Researcher: The target is a dinitrogenase iron-molybdenum cofactor biosynthesis domain-containing protein. Our nanobody sits against a site made of strands, helices and loops.

Target: MKVCIPIEGTMVSQHFGHTPEFLIVTIEDGKAVSRKVEKSPGHEPGLLPKLMASWGVTHVITGGLGRRALDMFEERNIRVISGVSGTADEALESFLGGKLVAGENMCDH

Starting nanobody: QVQLQESGGGLVQAGGSLRLSCAVSGSVGNIVEIGWYRQAPGKQREFVASIYGGGITTYRDSVKGRFTISRDNAKNTVYLQMNSLKPEDTAVYYCNAHLGVAGVPGPPNQYWGQGTQVTVSS

A model of the two together, with the target as the first chain:
Amino acid sequence: MKVCIPIEGTMVSQHFGHTPEFLIVTIEDGKAVSRKVEKSPGHEPGLLPKLMASWGVTHVITGGLGRRALDMFEERNIRVISGVSGTADEALESFLGGKLVAGENMCDH
Amino acid sequence: QVQLQESGGGLVQAGGSLRLSCAVSGSVGNIVEIGWYRQAPGKQREFVASIYGGGITTYRDSVKGRFTISRDNAKNTVYLQMNSLKPEDTAVYYCNAHLGVAGVPGPPNQYWGQGTQVTVSS
């Protein structure tokens, strides 16, 4: 299992397509076994979902994302948990502990 | 070794409801995700819903608000409640389980049921 969390500093980004960085976490046996921060290459249409797929991402935890990105993730069976706020560490711990609160997609464009 | 058995499929009118069950048996200790996928004839298998060890759920957007995944740990069973069914929901529905160990030779880290047919008539 590999989780992608768009981040702005330590916080979960509310805008997947415009985030400066991604936290990439590999999970084995229900535990985070590696963490890496990747810089976003930009927001060209279709770029980020293909990149996440090439990295083997299976799940995205975000505050929000555009309809096009959502469609591309679903096409690849990448699970999306949207409407998440707070720090990336809080979101990750809540996901692993099963207390992550999903909500409305926060992307407004 | 994990075994998954789906049940509860059938024929239903549009706007109707069905509840699918996935009975889980075998060596279940390392299951981290149980989900539902569906495949219509001539189409790619697509994700529908999943539930994680801590009870978090996620859904394909087109079923959100209509479908609810849940589990009964006492029965080792996962359910998919499907409300407000549409003809486009017609498919074979598969239960799927992911174990937390990936990329290791030996036992599979993912298991599938045999599927249950859901047919929604207009």
């Amino acid at each position: 299992m590999k989780v992608c969390i768009p981040i702005e500093g330590t916080m979960v980004s509310q805008h997947f397509g415009h985030t400066p960085e991604f936290l990439i976490v590999t999970i084995e046996d229900g535990k985070a076994v590696s963490r890496k921060v990747e810089k976003s290459p930009g927001h060209e249409p279709g770029l980020l979902p293909k990149l996440m797929a090439s990295w083997g991402v299976t799940h995205v935890i975000t505050g929000g994302l555009g309809r096009r990105a959502l469609d591309m993730f679903e096409e690849r069976n990448i699970r999306v948990i949207s409407g998440v706020s707070g720090t990336a560490d809080e979101a990750l711990e809540s996901f692993l502990g099963g207390k992550l609160v999903a909500g409305e997609n926060m992307c407004d464009h | 070794q994990v075994q998954l058995q789906e049940s509860g499929g059938g024929l239903v009118q549009a706007g109707g409801s069905l509840r699918l069950s996935c009975a889980v048996s075998g060596s279940v200790g390392n299951i981290v995700e149980i989900g539902w996928y569906r495949q219509a004839p001539g189409k790619q298998r697509e994700f529908v819903a999943s539930i994680y060890g801590g009870g978090i759920t996620t859904y394909r957007d087109s079923v959100k608000g209509r479908f609810t995944i849940s589990r009964d740990n006492a029965k080792n069973t996962v359910y998919l409640q499907m409300n407000s069914l549409k003809p486009e929901d017609t498919a074979v529905y598969y239960c799927n389980a992911h174990l937390g160990v990936a990329g290791v030779p030996g036992p599979p880290n993912q298991y599938w049921g045999q599927g249950t047919q859901v047919t929604v008539s207009s």

What holds them together?

Modeller: These structures and outcomes are predictions, and real binding may differ. With each chain numbered sequentially, binder Glu33, Arg60 and Asp61 form salt bridges with target Arg79, Glu74 and Arg67, respectively. The binder's framework also grips target Asn77.

Researcher: What about Val32Tyr in CDR1, Gly55Ser and Ile56Leu in CDR2, and Gly100Glu in CDR3?

Modeller: That ranks lower than the start, without a reliable pose. Binder Ile56 had rested on target Gly98, Lys99 and Leu100. Binder Gly100 had a backbone hydrogen bond with target Asp29, which might repel a glutamate.

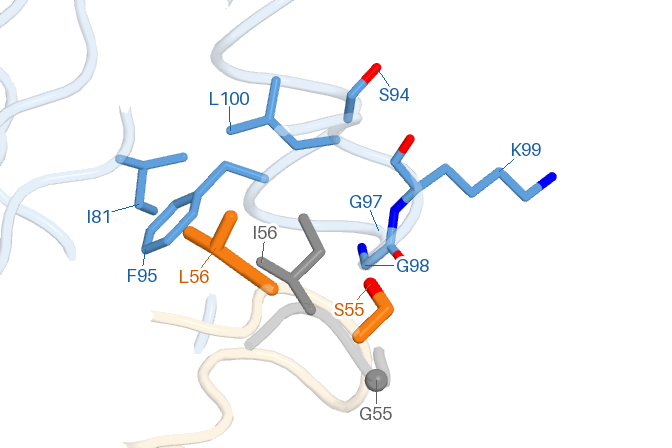
Ile56Leu and Gly55Ser overlaid on the earlier pose near target Gly98 and Leu100, with old side chains gray, new ones orange and target residues blue. Only one of the repeated predictions is pictured each time, with dashes for its possible hydrogen bonds; some don't hold up in repeat predictions, and the text doesn't count them.

Researcher: And Gly55Leu with Tyr59Arg, in CDR2?

Modeller: This design ranks lower, and its placement is uncertain. The original residues only graze target Gly98 and Glu74, so lost contacts explain little.

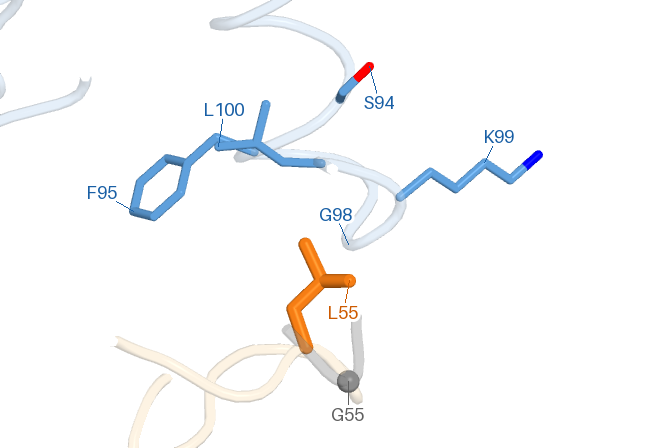
Gly55Leu overlaid on the earlier pose near target Gly98 and Lys99.

Researcher: Ile31Phe in CDR1 with Pro108Val in CDR3?

Modeller: It ranks much higher and becomes the best design so far. Neither original residue had a steady contact; now Phe31 brushes target Gly98 and Val108 lies against target Ile27. The pose shifts, bringing binder Asn30 onto target Gly97 and binder Val32 onto target Phe95 and Leu96. The added hydrophobic contact may outweigh the losses, which include binder Tyr52's hydrogen bond to target His59.

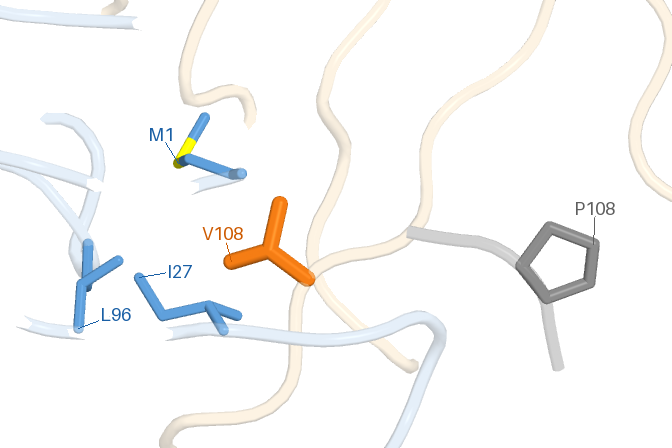
Pro108Val near target Met1, Ile27 and Leu96, with the old binder overlaid on the new pose.

Researcher: From there, Tyr52Thr and Tyr59Phe, plus His98Arg and Pro107Leu in CDR3?

Modeller: The ranking falls sharply, and no dependable pose emerges. Threonine probably cannot cover target His59, Ile81 and Phe95 as Tyr52 does. Arginine would also put a charge where binder His98 meets the greasy target Met1.

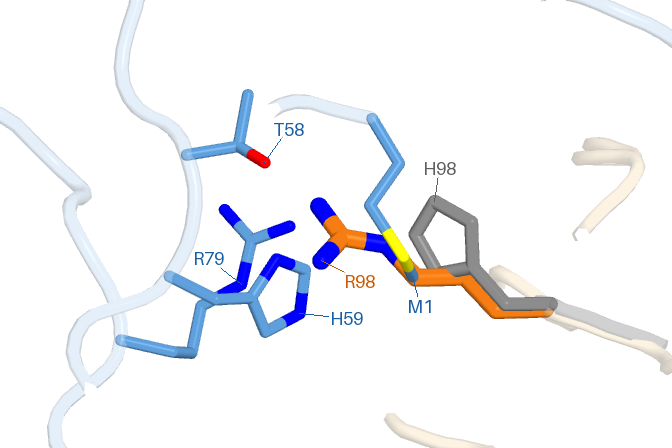
His98Arg overlaid on the earlier pose near target Met1, His59 and Arg79.

Researcher: Gly54Phe and Ile56Leu in CDR2, with Gly106Asn and Asn109Leu in CDR3?

Modeller: Much lower, with no convincing pose. Binder Gly54 had a backbone hydrogen bond with target Gly98, a close approach that may leave no room for a ring.

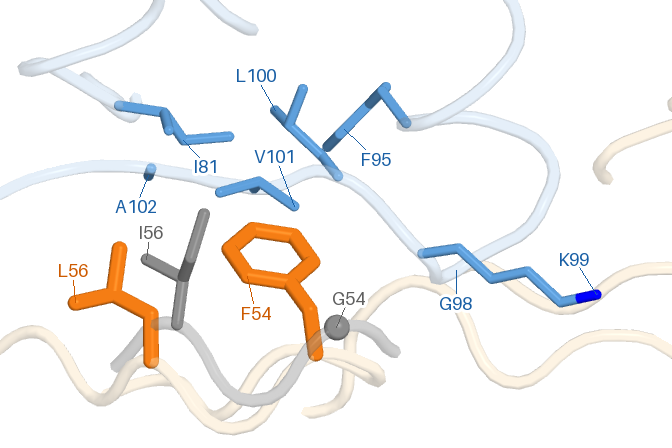
Gly54Phe and Ile56Leu near target Gly98, Leu100 and Val101.

Researcher: What do Pro107Gly and Asn109Ser do in CDR3?

Modeller: They rank higher, giving a new best design so far. Both smaller residues touch target Gly30 only lightly, and Asn109's hydrogen bond to it goes. However, binder Val108 gains a backbone hydrogen bond with that glycine, perhaps because the loop can settle more freely.

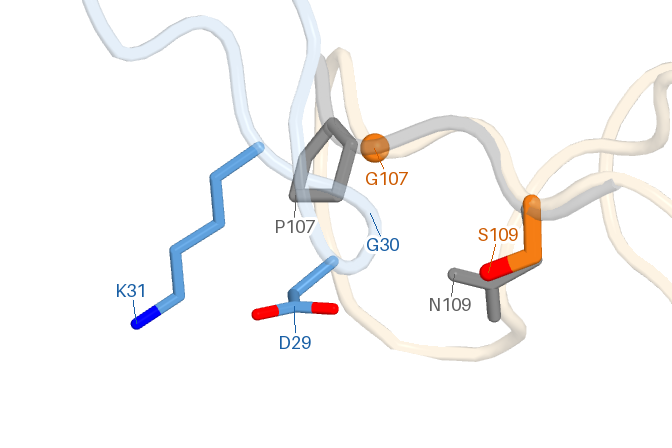
Asn109Ser and Pro107Gly beside target Asp29, Gly30 and Lys31.

Researcher: Next, Ile34Val in CDR1 and Thr58Ile in CDR2?

Modeller: The pair ranks far lower and cannot be placed reliably. Ile34 had no steady contact and Thr58 only skimmed target Val80, so the interface offers no clear explanation.

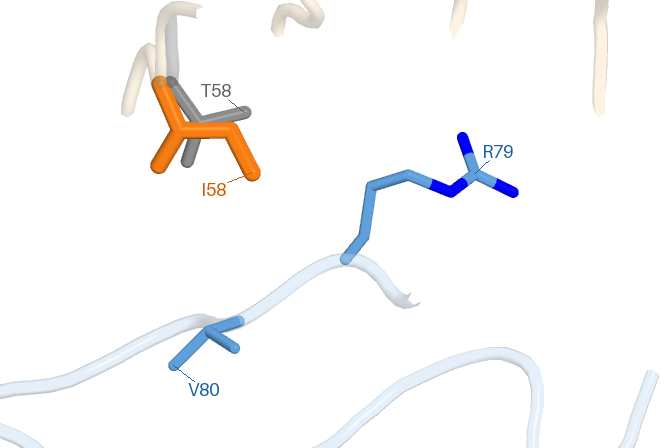
Thr58Ile overlaid on the earlier pose near target Arg79 and Val80.

Researcher: Ile56Trp with Gly107His?

Modeller: That ranks much lower. His107 presses more closely on target Gly30 and Lys31. Trp56 keeps target Ile81, Leu100 and Ala102 but loses Val101, and binder Gly54 loses its backbone hydrogen bond. The bulkier ring may displace CDR2.

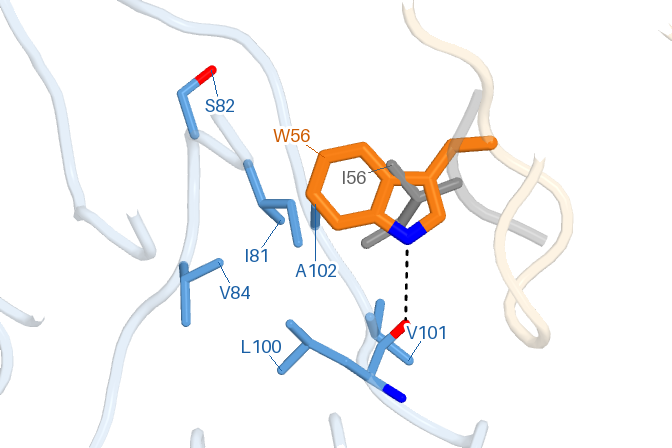
Ile56Trp near target Ile81, Leu100, Val101 and Ala102.

Researcher: Tyr52Phe, Thr58Ile, Tyr59Val and His98Phe together?

Modeller: This ranks higher and is now the best design so far. Phe52 keeps the tyrosine's partners and adds target Arg79, which Ile58 also leans on. Phe98 extends from target Met1 to His59, while Val59 still just grazes target Glu74. Nonpolar groups plausibly suit the histidine's face and the arginine's carbon chain, though no mutation can take sole credit.

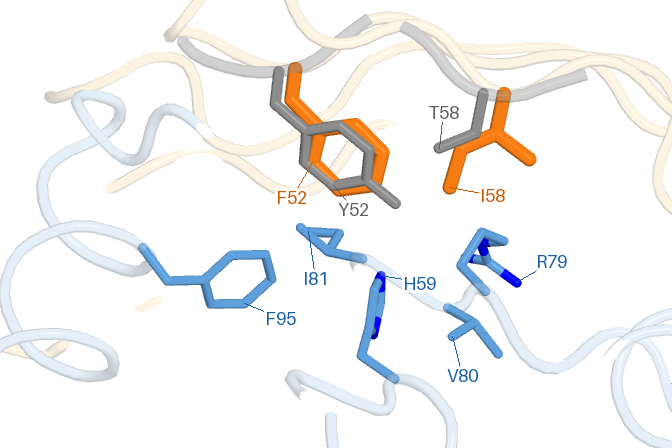
Tyr52Phe and Thr58Ile near target His59, Arg79, Ile81 and Phe95.

Researcher: Building on that, Val59Tyr and Gly106Tyr?

Modeller: The design drops far lower, with an unresolved pose. Val59 had only slight contact with target Glu74, and Gly106 with target Ile27 and Leu96. Earlier designs accommodate Tyr59, so the cause is unclear.

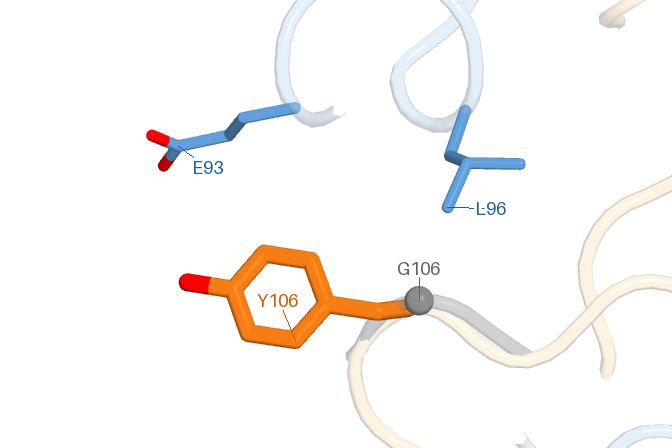
Gly106Tyr overlaid on the earlier pose near target Glu93 and Leu96.

Researcher: Gly53Asp in CDR2 with Ser109Arg?

Modeller: It ranks lower. Asp53 and Arg109 make fuller contact with target Gly98 and Asp29, respectively, but no salt bridge appears. Binder Val32 loses target Leu96 and binder Phe52 loses target Arg79, suggesting that contact at the edges costs packing in the middle.

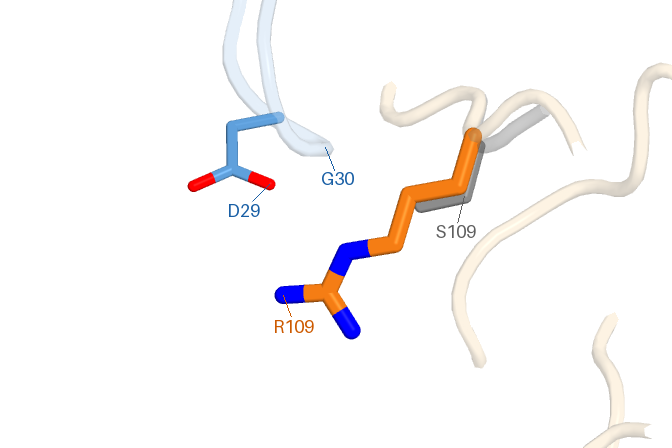
Ser109Arg beside target Asp29 and Gly30.

Researcher: Thr57Ile in CDR2 with Gly106Tyr?

Modeller: The ranking is about level, so the best design so far stays. Position 57 still has no steady contact, while Tyr106 settles against target Glu93 and Leu96. A ring can apparently fit there, without a net gain in this pairing.

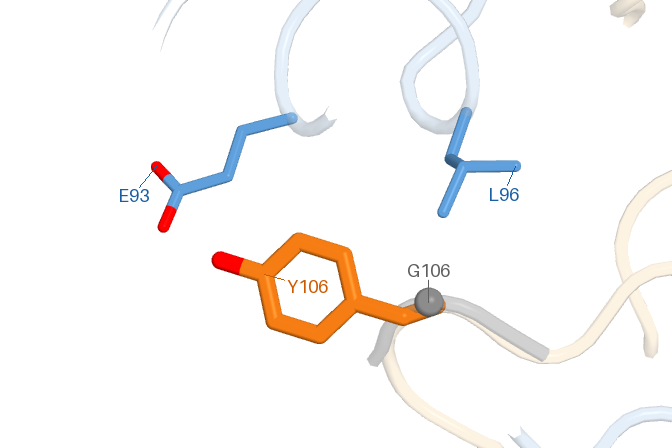
Gly106Tyr beside target Glu93 and Leu96.

Researcher: Gly54Ala, Val59Asp, Phe98Tyr and Gly107Leu?

Modeller: These rank much lower, leaving no trustworthy pose. Alanine could disturb Gly54's backbone hydrogen bond, aspartate could repel target Glu74, and tyrosine adds a hydroxyl near target Met1 and His59. Their effects cannot be separated.

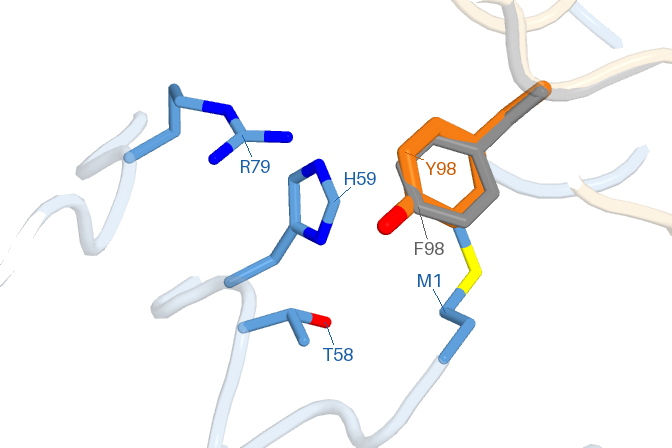
Phe98Tyr overlaid on the earlier pose near target Met1 and His59.

Researcher: Phe52Asn and Gly53Tyr, with Phe98Gln and Val104His in CDR3?

Modeller: Far lower, and the binder has no clear placement. Both rings that covered target His59 become polar amides, probably weakening the packing there.

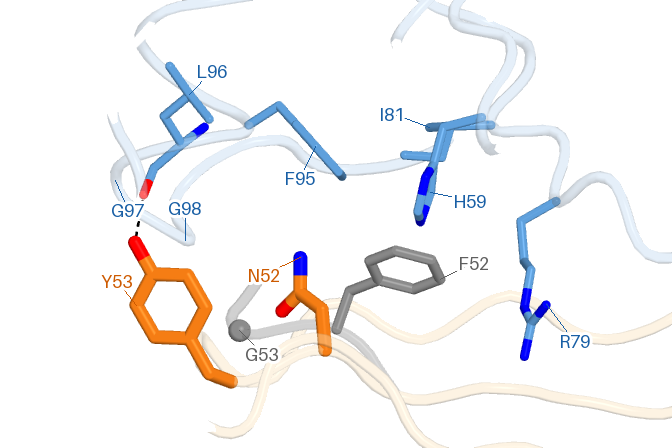
Phe52Asn and Gly53Tyr near target His59, Ile81, Phe95 and Gly98.

Researcher: Ile56Leu and Ile58Val, with Val101Gly and Gly107Ser in CDR3?

Modeller: The result ranks much lower. Leu56 trades target Val101 and Ala102 for Ile81, and the shorter Val58 hardly reaches target Arg79. Ser107 moves onto target Gly30, while binder position 101 loses its light touch there. Side-chain shape may matter as much as hydrophobicity in CDR2.

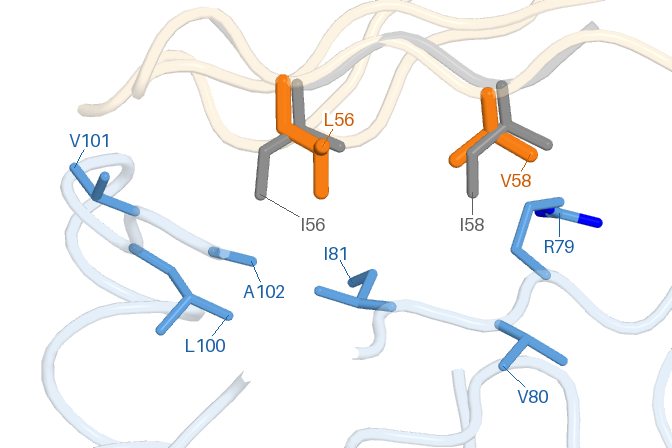
Ile56Leu and Ile58Val near target Arg79, Ile81, Val101 and Ala102.

Researcher: Phe31Ile, Val32Ala, Gly107Tyr and Ser109Pro?

Modeller: They rank far lower, with the pose in doubt. Alanine would shorten Val32's reach to target Phe95 and Leu96, and the CDR3 mutations could crowd or stiffen the loop beside target Gly30.

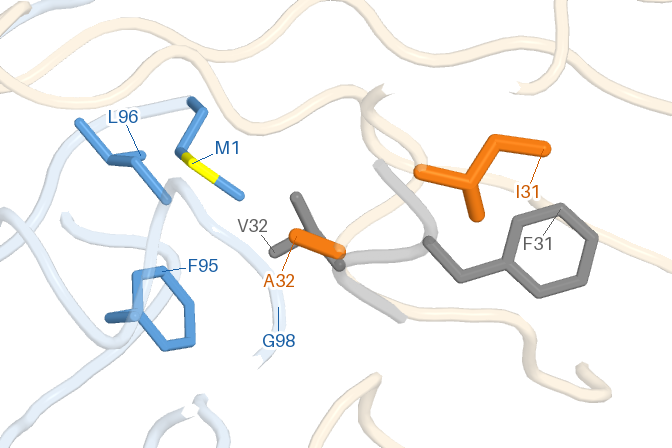
Val32Ala and Phe31Ile overlaid on the earlier pose near target Phe95, Leu96 and Gly98.

Researcher: Phe52Lys with Ile58Trp?

Modeller: This ranks much lower and yields no credible pose. Both original residues lie against target Arg79, which may repel a lysine, and tryptophan may be too large.

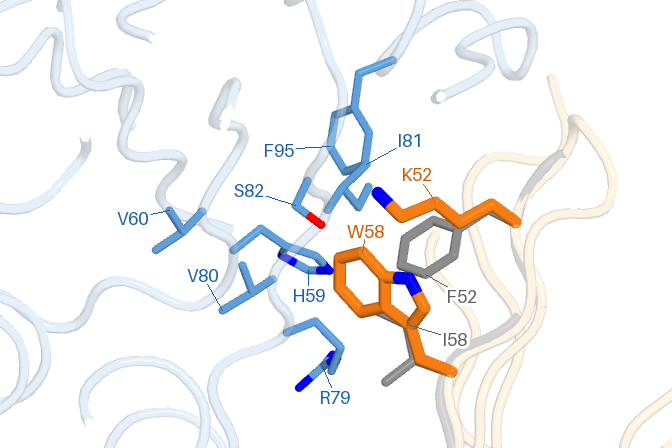
Phe52Lys and Ile58Trp overlaid on the earlier pose near target His59, Arg79 and Ile81.

Researcher: Which design is best overall?

Modeller: The one carrying Ile31Phe, Tyr52Phe, Thr58Ile, Tyr59Val, His98Phe, Pro107Gly, Pro108Val and Asn109Ser. It ranks far higher than the start, with a confidently predicted interface.

Final nanobody: QVQLQESGGGLVQAGGSLRLSCAVSGSVGNFVEIGWYRQAPGKQREFVASIFGGGITIVRDSVKGRFTISRDNAKNTVYLQMNSLKPEDTAVYYCNAFLGVAGVPGGVSQYWGQGTQVTVSS

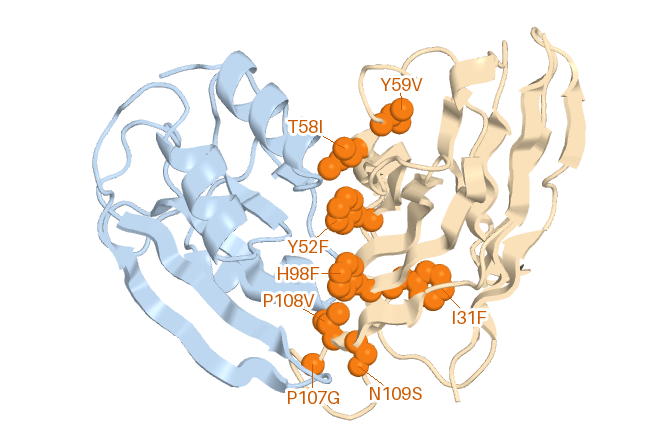
The final complex, with the target pale blue, the binder pale orange and side chains that differ from the start as orange spheres.

Researcher: What does this target want from a binder?

Modeller: The predictions favor nonpolar packing within polar anchors. That means phenylalanines at binder 52 and 98 around target His59, isoleucines at 56 and 58 against target Val101 and Arg79, and valines at 32 and 108 against target Phe95 and Met1. Binder Glu33 and Asp61 supply salt bridges to target Arg79 and Arg67, and the framework holds target Asn77. Glycine at binder 54 and small residues at 107 and 109 accompany backbone hydrogen bonds to target Gly98 and Gly30.

The predictions disfavor designs with charged or small polar residues at binder 52, arginine or glutamine at 98, replacements for Ile56, or added bulk at 54 and 107. Since the mutations come in groups, each of these preferences remains an inference.